The target is a DUF7344 domain-containing protein from Haladaptatus.

Target sequence: MGDNTPDDTETASEKLSDAELPELSEDVLELNHVFQALAESRRRYLVYTLKSKTQWELTDIATKIASWEMDLPEHEVPGGEVERTYVSLYHAHVPKLVDEGVITFEKSTEVIRPGPNAQQVLAALAGAGASLDMQQESHARSEMDDANK

Starting binder sequence: GEFERLSRSALAQLTERERPQARELIRALRKEYREKRARGGEAGAQSALREFAFIKEGYIGVARPEREARAQ

None of these binders has been made or assayed, so all structures and binding effects are predictions.

## Mutant 1: R17S

In silico, R17S should not appreciably alter affinity for the target. Arg17, in the binder's second helix, only grazes target Val28. Serine hydrogen-bonds to target Asp27, and the binder shifts position. The new bond may bring little because both partners could bond to water instead. The starting binder remains the parent sequence, on which the next mutant is built.

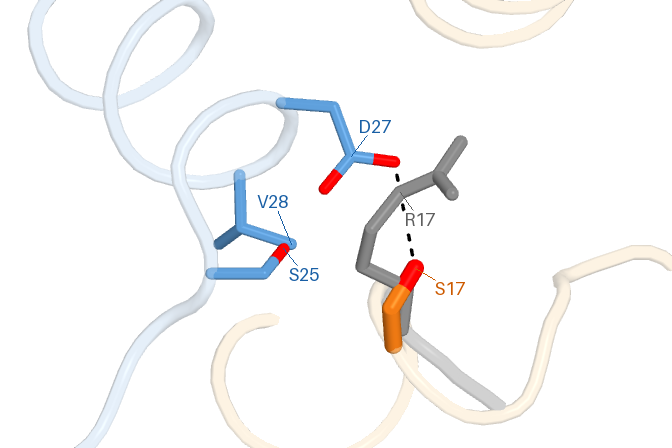
R17S near target Ser25, Asp27 and Val28, with the old binder laid onto the new pose (old side chain gray, new orange, target residues blue). Each close-up shows one of several predicted models, with close polar atoms joined by dashes; the text goes by what most predictions agree on, which may be fewer bonds.

## Mutant 2: E32S

Introduced into the binder, E32S gives a predicted affinity that is severely compromised. Glu32, in the binder's second helix, forms a salt bridge with target Arg44, rests against target Ser41 and hydrogen-bonds to its backbone. With serine, no reliable binding arrangement emerges. Since this is the only change, glutamate's charge and reach probably both matter here. Glu32 stays.

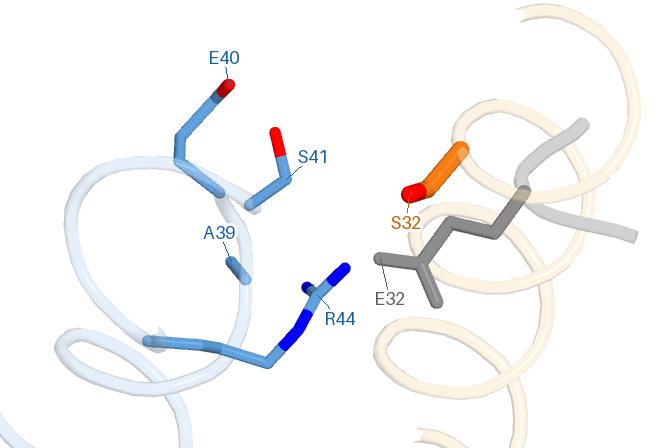
E32S beside target Ala39, Glu40, Ser41 and Arg44.

## Mutant 3: Q21M/L25Y/E66H

Q21M/L25Y/E66H likely disfavors complex formation strongly. In the parent sequence, Leu25 nestles against target Phe35, Leu38 and Ala39, Gln21 skims the neighboring surface, and Glu66 lies near the similarly charged target Asp27. The mutant cannot be placed with confidence. Tyrosine may be too large for the hydrophobic patch, but its effect cannot be separated from the other changes. None is kept.

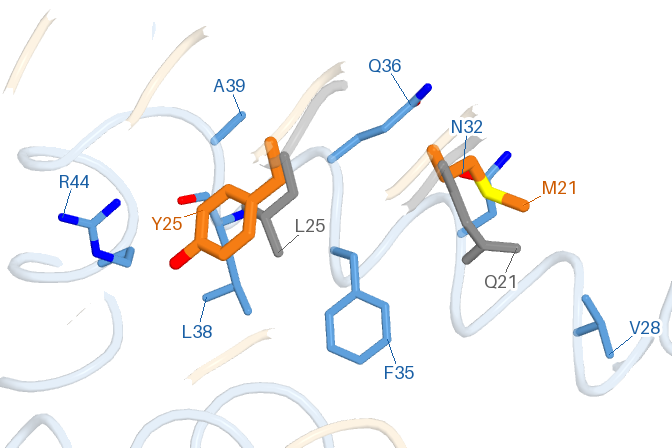
L25Y and Q21M laid onto the parent's pose, near target Asn32, Phe35, Leu38 and Ala39.

## Mutant 4: E51K/Y59I/R70E

In silico, E51K/Y59I/R70E should greatly lower affinity. Along the binder's third helix, Glu51 pairs with target Arg44, Tyr59 leans on target Phe35, and Arg70 pairs with target Asp27. The mutant has no dependable pose. Reversing the charges could turn both attractions into repulsions, while isoleucine lacks tyrosine's broad ring. Any of these might contribute, and the parent sequence stands.

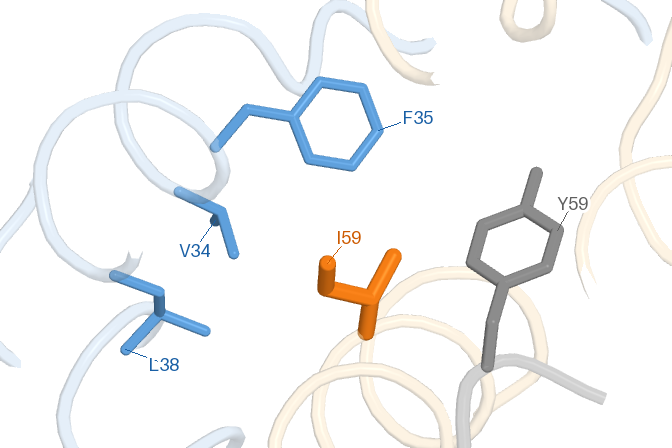
Y59I beside target Val34, Phe35 and Leu38.

## Mutant 5: R17I/L25I/L29Q

With R17I/L25I/L29Q in the binder, computed affinity is badly compromised. Binder Arg17 and Leu29 only brush target Val28 and Arg44, respectively, whereas Leu25 sits on the patch around target Phe35. No convincing complex results. Isoleucine branches closer to the backbone than leucine and may fit that patch poorly, or polar Gln29 may disturb the binder's own packing. The changes are dropped.

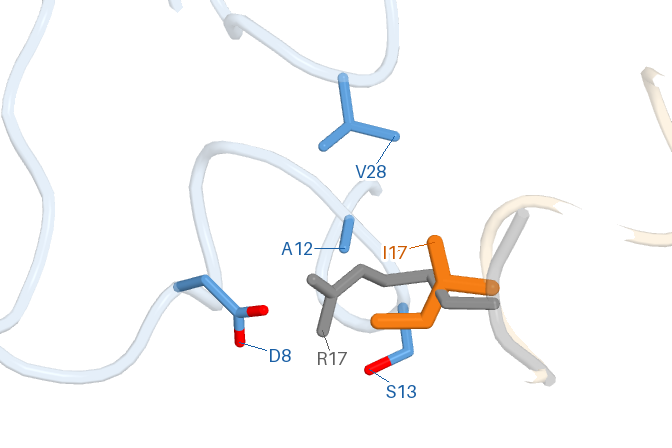
R17I laid onto the parent's pose, with target Asp8, Ala12, Ser13 and Val28.

## Mutant 6: F54G

F54G likely favors complex formation. Phe54, in the binder's third helix, lies against target Gly127 and Ala128. With glycine, the binder shifts and its backbone hydrogen-bonds to that of target Ala128, which suggests that the ring was holding the helices apart. The predicted gain comes even though binder Arg70 loses its salt bridge to target Asp27 and binder Lys36 approaches the positive target Arg44. F54G enters the parent sequence.

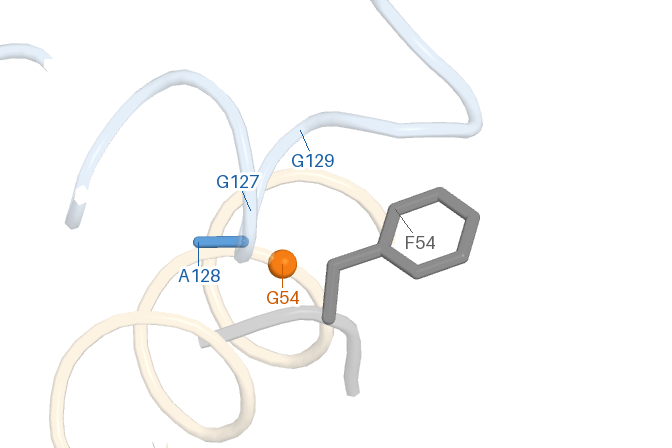
F54G opposite target Gly127, Ala128 and Gly129.

## Mutant 7: Q21L/S47A

In silico, Q21L/S47A should raise affinity for the target. In the current pose, binder Gln21 hydrogen-bonds to target Asn32 and touches target Phe35. Leucine gives up the bond and settles against target Leu31, Asn32 and Phe35, a largely nonpolar surface that plausibly suits it. Binder position 47 makes no lasting target contact before or after, although alanine could stabilize its helix. Neither change is tried alone, and both are carried forward.

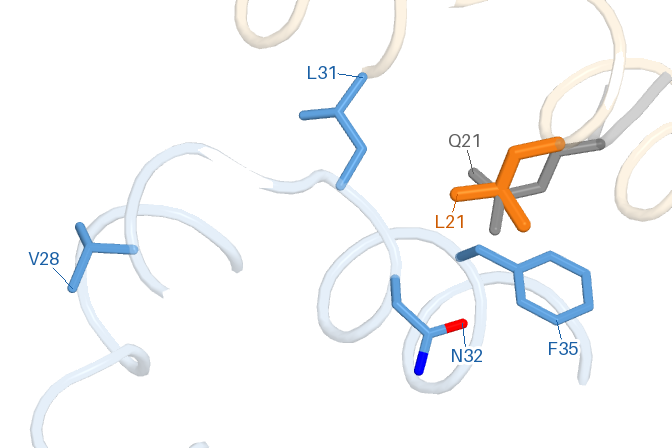
Q21L among target Val28, Leu31, Asn32 and Phe35.

## Mutant 8: E18Y/R50M/I55M

Introduced together, E18Y/R50M/I55M give a modelled affinity that is compromised. Binder Tyr18 reaches target Val28 and Leu31, where glutamate had no stable contact, while Met50 loses arginine's faint touch on target Ser131. Binder Met55 keeps isoleucine's contacts with target Leu38 and Arg44 and adds Leu125.

The pose also moves: binder Arg17 meets target Val28, Tyr59 trades target Val34 for Phe35, and Glu24 leaves target Phe35. These contacts do not clearly explain the decline, and added packing is evidently no guarantee of a gain. The parent sequence is retained.

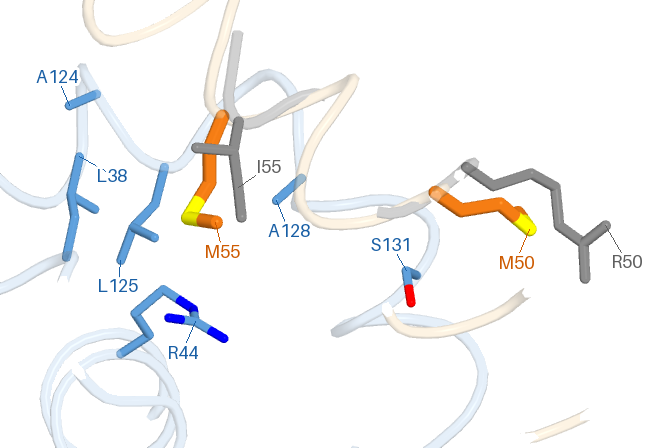
I55M and R50M with target Leu38, Arg44, Leu125 and Ser131.

## Mutant 9: L25K/Y59E/V62P

L25K/Y59E/V62P likely disfavors complex formation by a wide margin. Binder Leu25 covers the target's Phe35 patch, Tyr59 contacts target Val34 and Leu38, and Val62 contacts target Gln120, Ala123 and Ala124. The mutant finds no trustworthy pose. Burying charges against nonpolar groups is costly and proline disrupts helices, so several causes are plausible. All three changes are discarded.

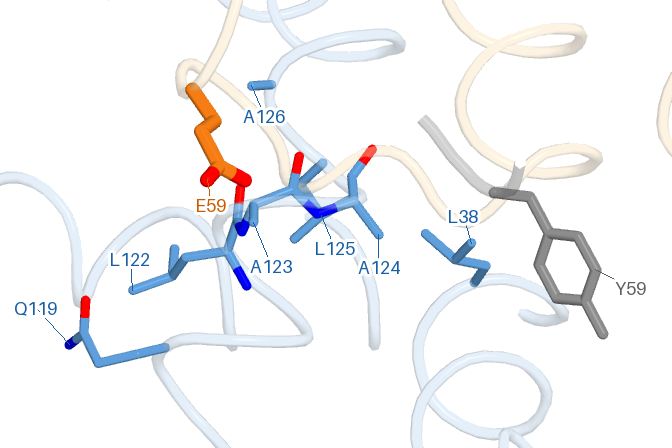
Y59E laid onto the parent's pose, near target Leu38, Ala123 and Ala124.

## Mutant 10: L25F/A28E

In silico, L25F/A28E should lower affinity sharply. Binder Phe25 still meets target Phe35, Leu38 and Ala39, and Glu28 touches target Ala39 as alanine did. Elsewhere, binder Ala22 replaces Glu24 against target Phe35 and Glu51 presses on target Arg44, but binder Ile55 and Tyr59 both lose target Leu38. The larger ring may crowd them away, or glutamate may sit poorly against a methyl group. Neither change is kept.

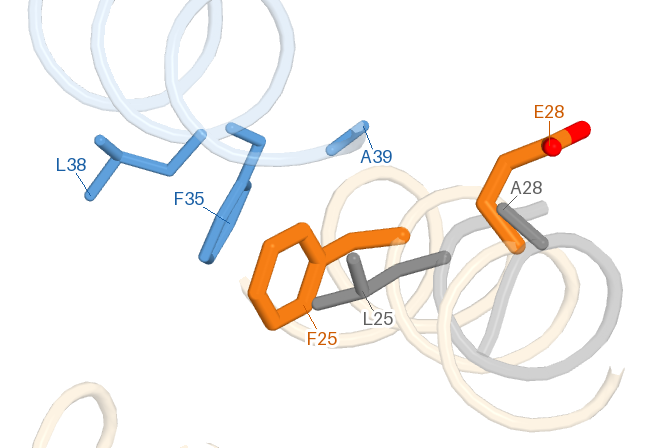
L25F and A28E against target Phe35, Leu38 and Ala39.

## Mutant 11: A28H/K36R/P65A

A28H/K36R/P65A likely favors complex formation strongly. Binder Ala28 reaches only target Ala39, whereas histidine also lies against target Phe35. Binder Arg36 remains, like lysine, close to the positive target Arg44, and position 65 has no persistent target contact in either form.

Removing proline may regularize the binder's third helix, which would fit the new contacts of Ala63 with target Leu31 and Glu66 with target Glu30. Binder Glu18 also ends up near the like-charged target Asp27. The credit cannot be divided among the changes, and all three join the parent sequence.

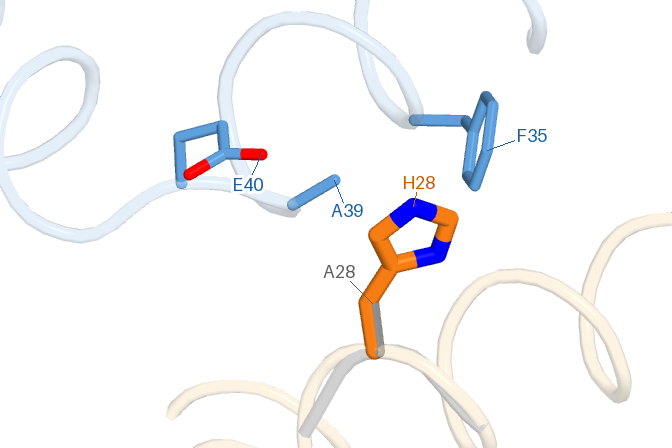
A28H near target Phe35, Ala39 and Glu40, with the old binder laid onto the new pose.

## Mutant 12: E51L/G54L

Introduced into the binder, E51L/G54L gives an expected affinity that is heavily compromised. Binder Glu51 forms a salt bridge with target Arg44 and touches target Ser131, while Gly54 now just skirts target Ala124, Gly127 and Ala128. No credible pose is found for the mutant. Losing the charge pair or restoring bulk at position 54 could each be responsible. The parent sequence is unchanged.

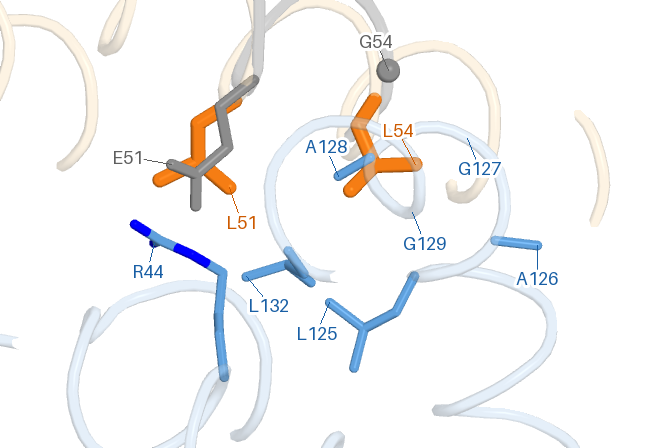
E51L and G54L laid onto the parent's pose, near target Arg44, Gly127, Ala128 and Leu132.

## Mutant 13: L25F/L29M

L25F/L29M likely disfavors complex formation to a large degree. Binder Phe25 keeps target Phe35 and Leu38 but loses Ala39, and Met29 rests on target Arg44, which leucine hardly reached. Binder Leu21 gains target Val28 and binder Glu24 gains the target's own Leu21, while binder Arg70 loses its packing and salt bridge with target Glu26. A second setback involving Phe25 suggests that the ring fits poorly, though it is again not isolated. Both changes are set aside.

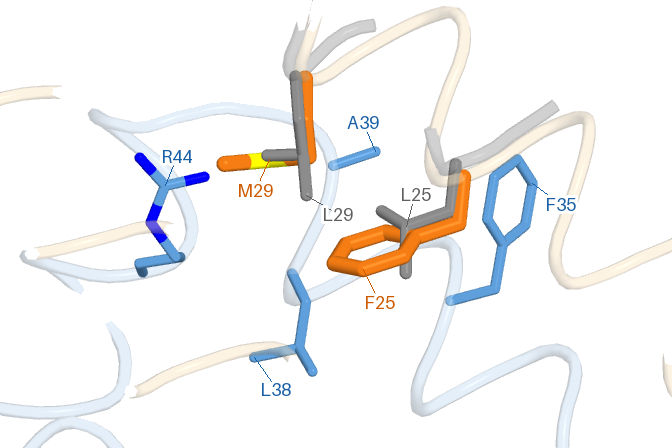
L25F and L29M with target Phe35, Leu38, Ala39 and Arg44.

## Mutant 14: R17S

In silico, R17S should leave the affinity of the current parent sequence about the same. Binder Arg17 lightly touches target Ser25 and Val28, and serine makes no sustained contact. Binder Arg70 gains a salt bridge to target Asp27 and binder Glu18 moves away from that aspartate, yet these seemingly helpful shifts bring no clear benefit. Arg17 stays.

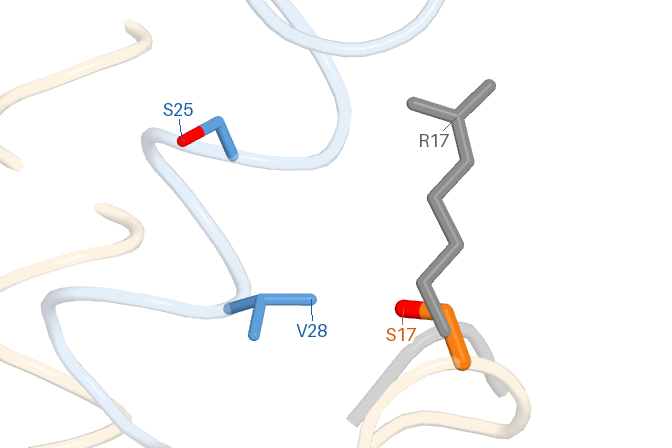
R17S near target Ser25 and Val28.

## Mutant 15: R17H

Introduced into the binder, R17H gives a predicted affinity that is essentially conserved. Histidine keeps only arginine's glancing contact with target Val28. Together with the serine mutants, this suggests that binder position 17 lies at the rim of the interface and contributes little. The change is not adopted.

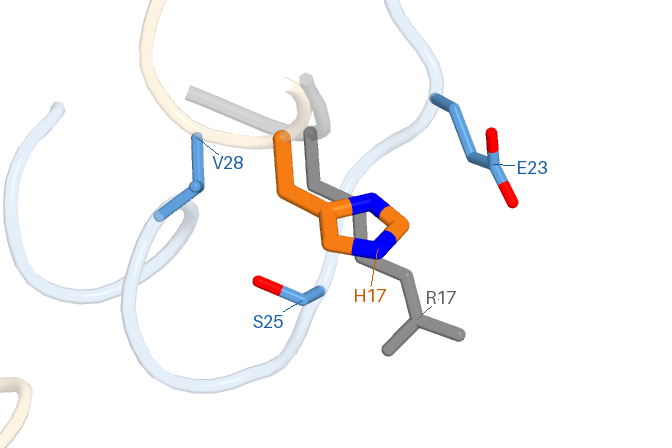
R17H near target Glu23, Ser25 and Val28.

## Mutant 16: L25I/E32W/Y59I

L25I/E32W/Y59I likely disfavors complex formation severely. In the parent sequence, Leu25 fits against target Phe35, Leu38 and Ala39, Glu32 pairs with target Arg44, and Tyr59 covers target Val34 and Phe35. The mutant has no well-defined placement. Given E32S, losing the glutamate may be enough, although the isoleucines could also impair packing. None of the changes is retained.

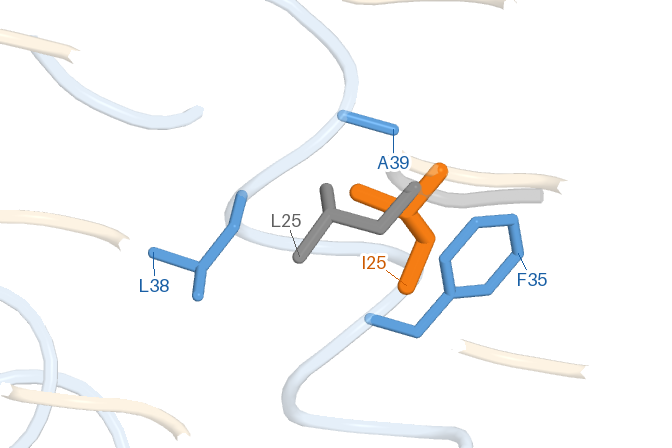
L25I laid onto the parent's pose, beside target Phe35, Leu38 and Ala39.

## The final design and what the target wants

The best design carries Q21L/A28H/K36R/S47A/F54G/P65A and is predicted to bind far better than the starting binder.

Final sequence: GEFERLSRSALAQLTERERPLARELIRHLRKEYRERRARGGEAGAQAALREFAGIKEGYIGVARAEREARAQ

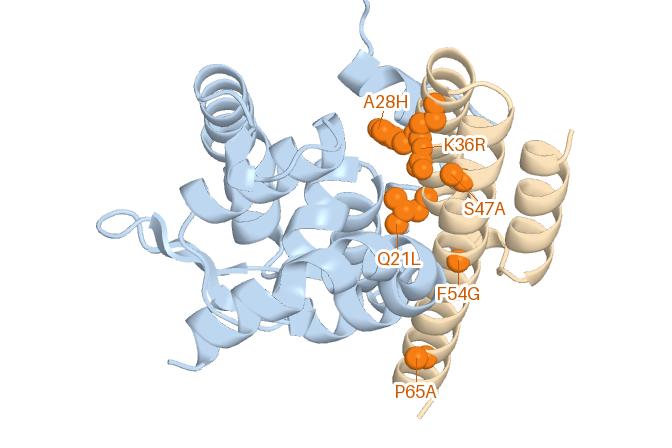
The final complex, with the target pale blue, the binder pale orange and side chains that differ from the start as orange spheres.

The predictions favor a binder whose second and third helices cover the hydrophobic surface formed by target Leu31, Val34, Phe35, Leu38 and Ala39. On the binder, that means leucines at 21 and 25, histidine at 28, isoleucine at 55 and tyrosine at 59, with Val62 against target Gln120 and Ala124. These preferences all rest on combined changes.

They also favor binder glutamates at 32 and 51 to pair with target Arg44, with the firmest evidence for Glu32. At binder position 54, facing target Gly127 and Ala128, glycine is preferred to phenylalanine. Binder alanines at 47 and 65 may support the third helix, whose Arg70 meets the acidic target Glu26 and Asp27, while position 17 accepts arginine, serine or histidine.

The binder changes to avoid, on these predictions, are removing the acids beside target Arg44, adding bulk at 54, putting charges at 25 or 59, and placing proline at 62. Leu25 is best left alone, since every mutant that replaces it is predicted to bind far more weakly.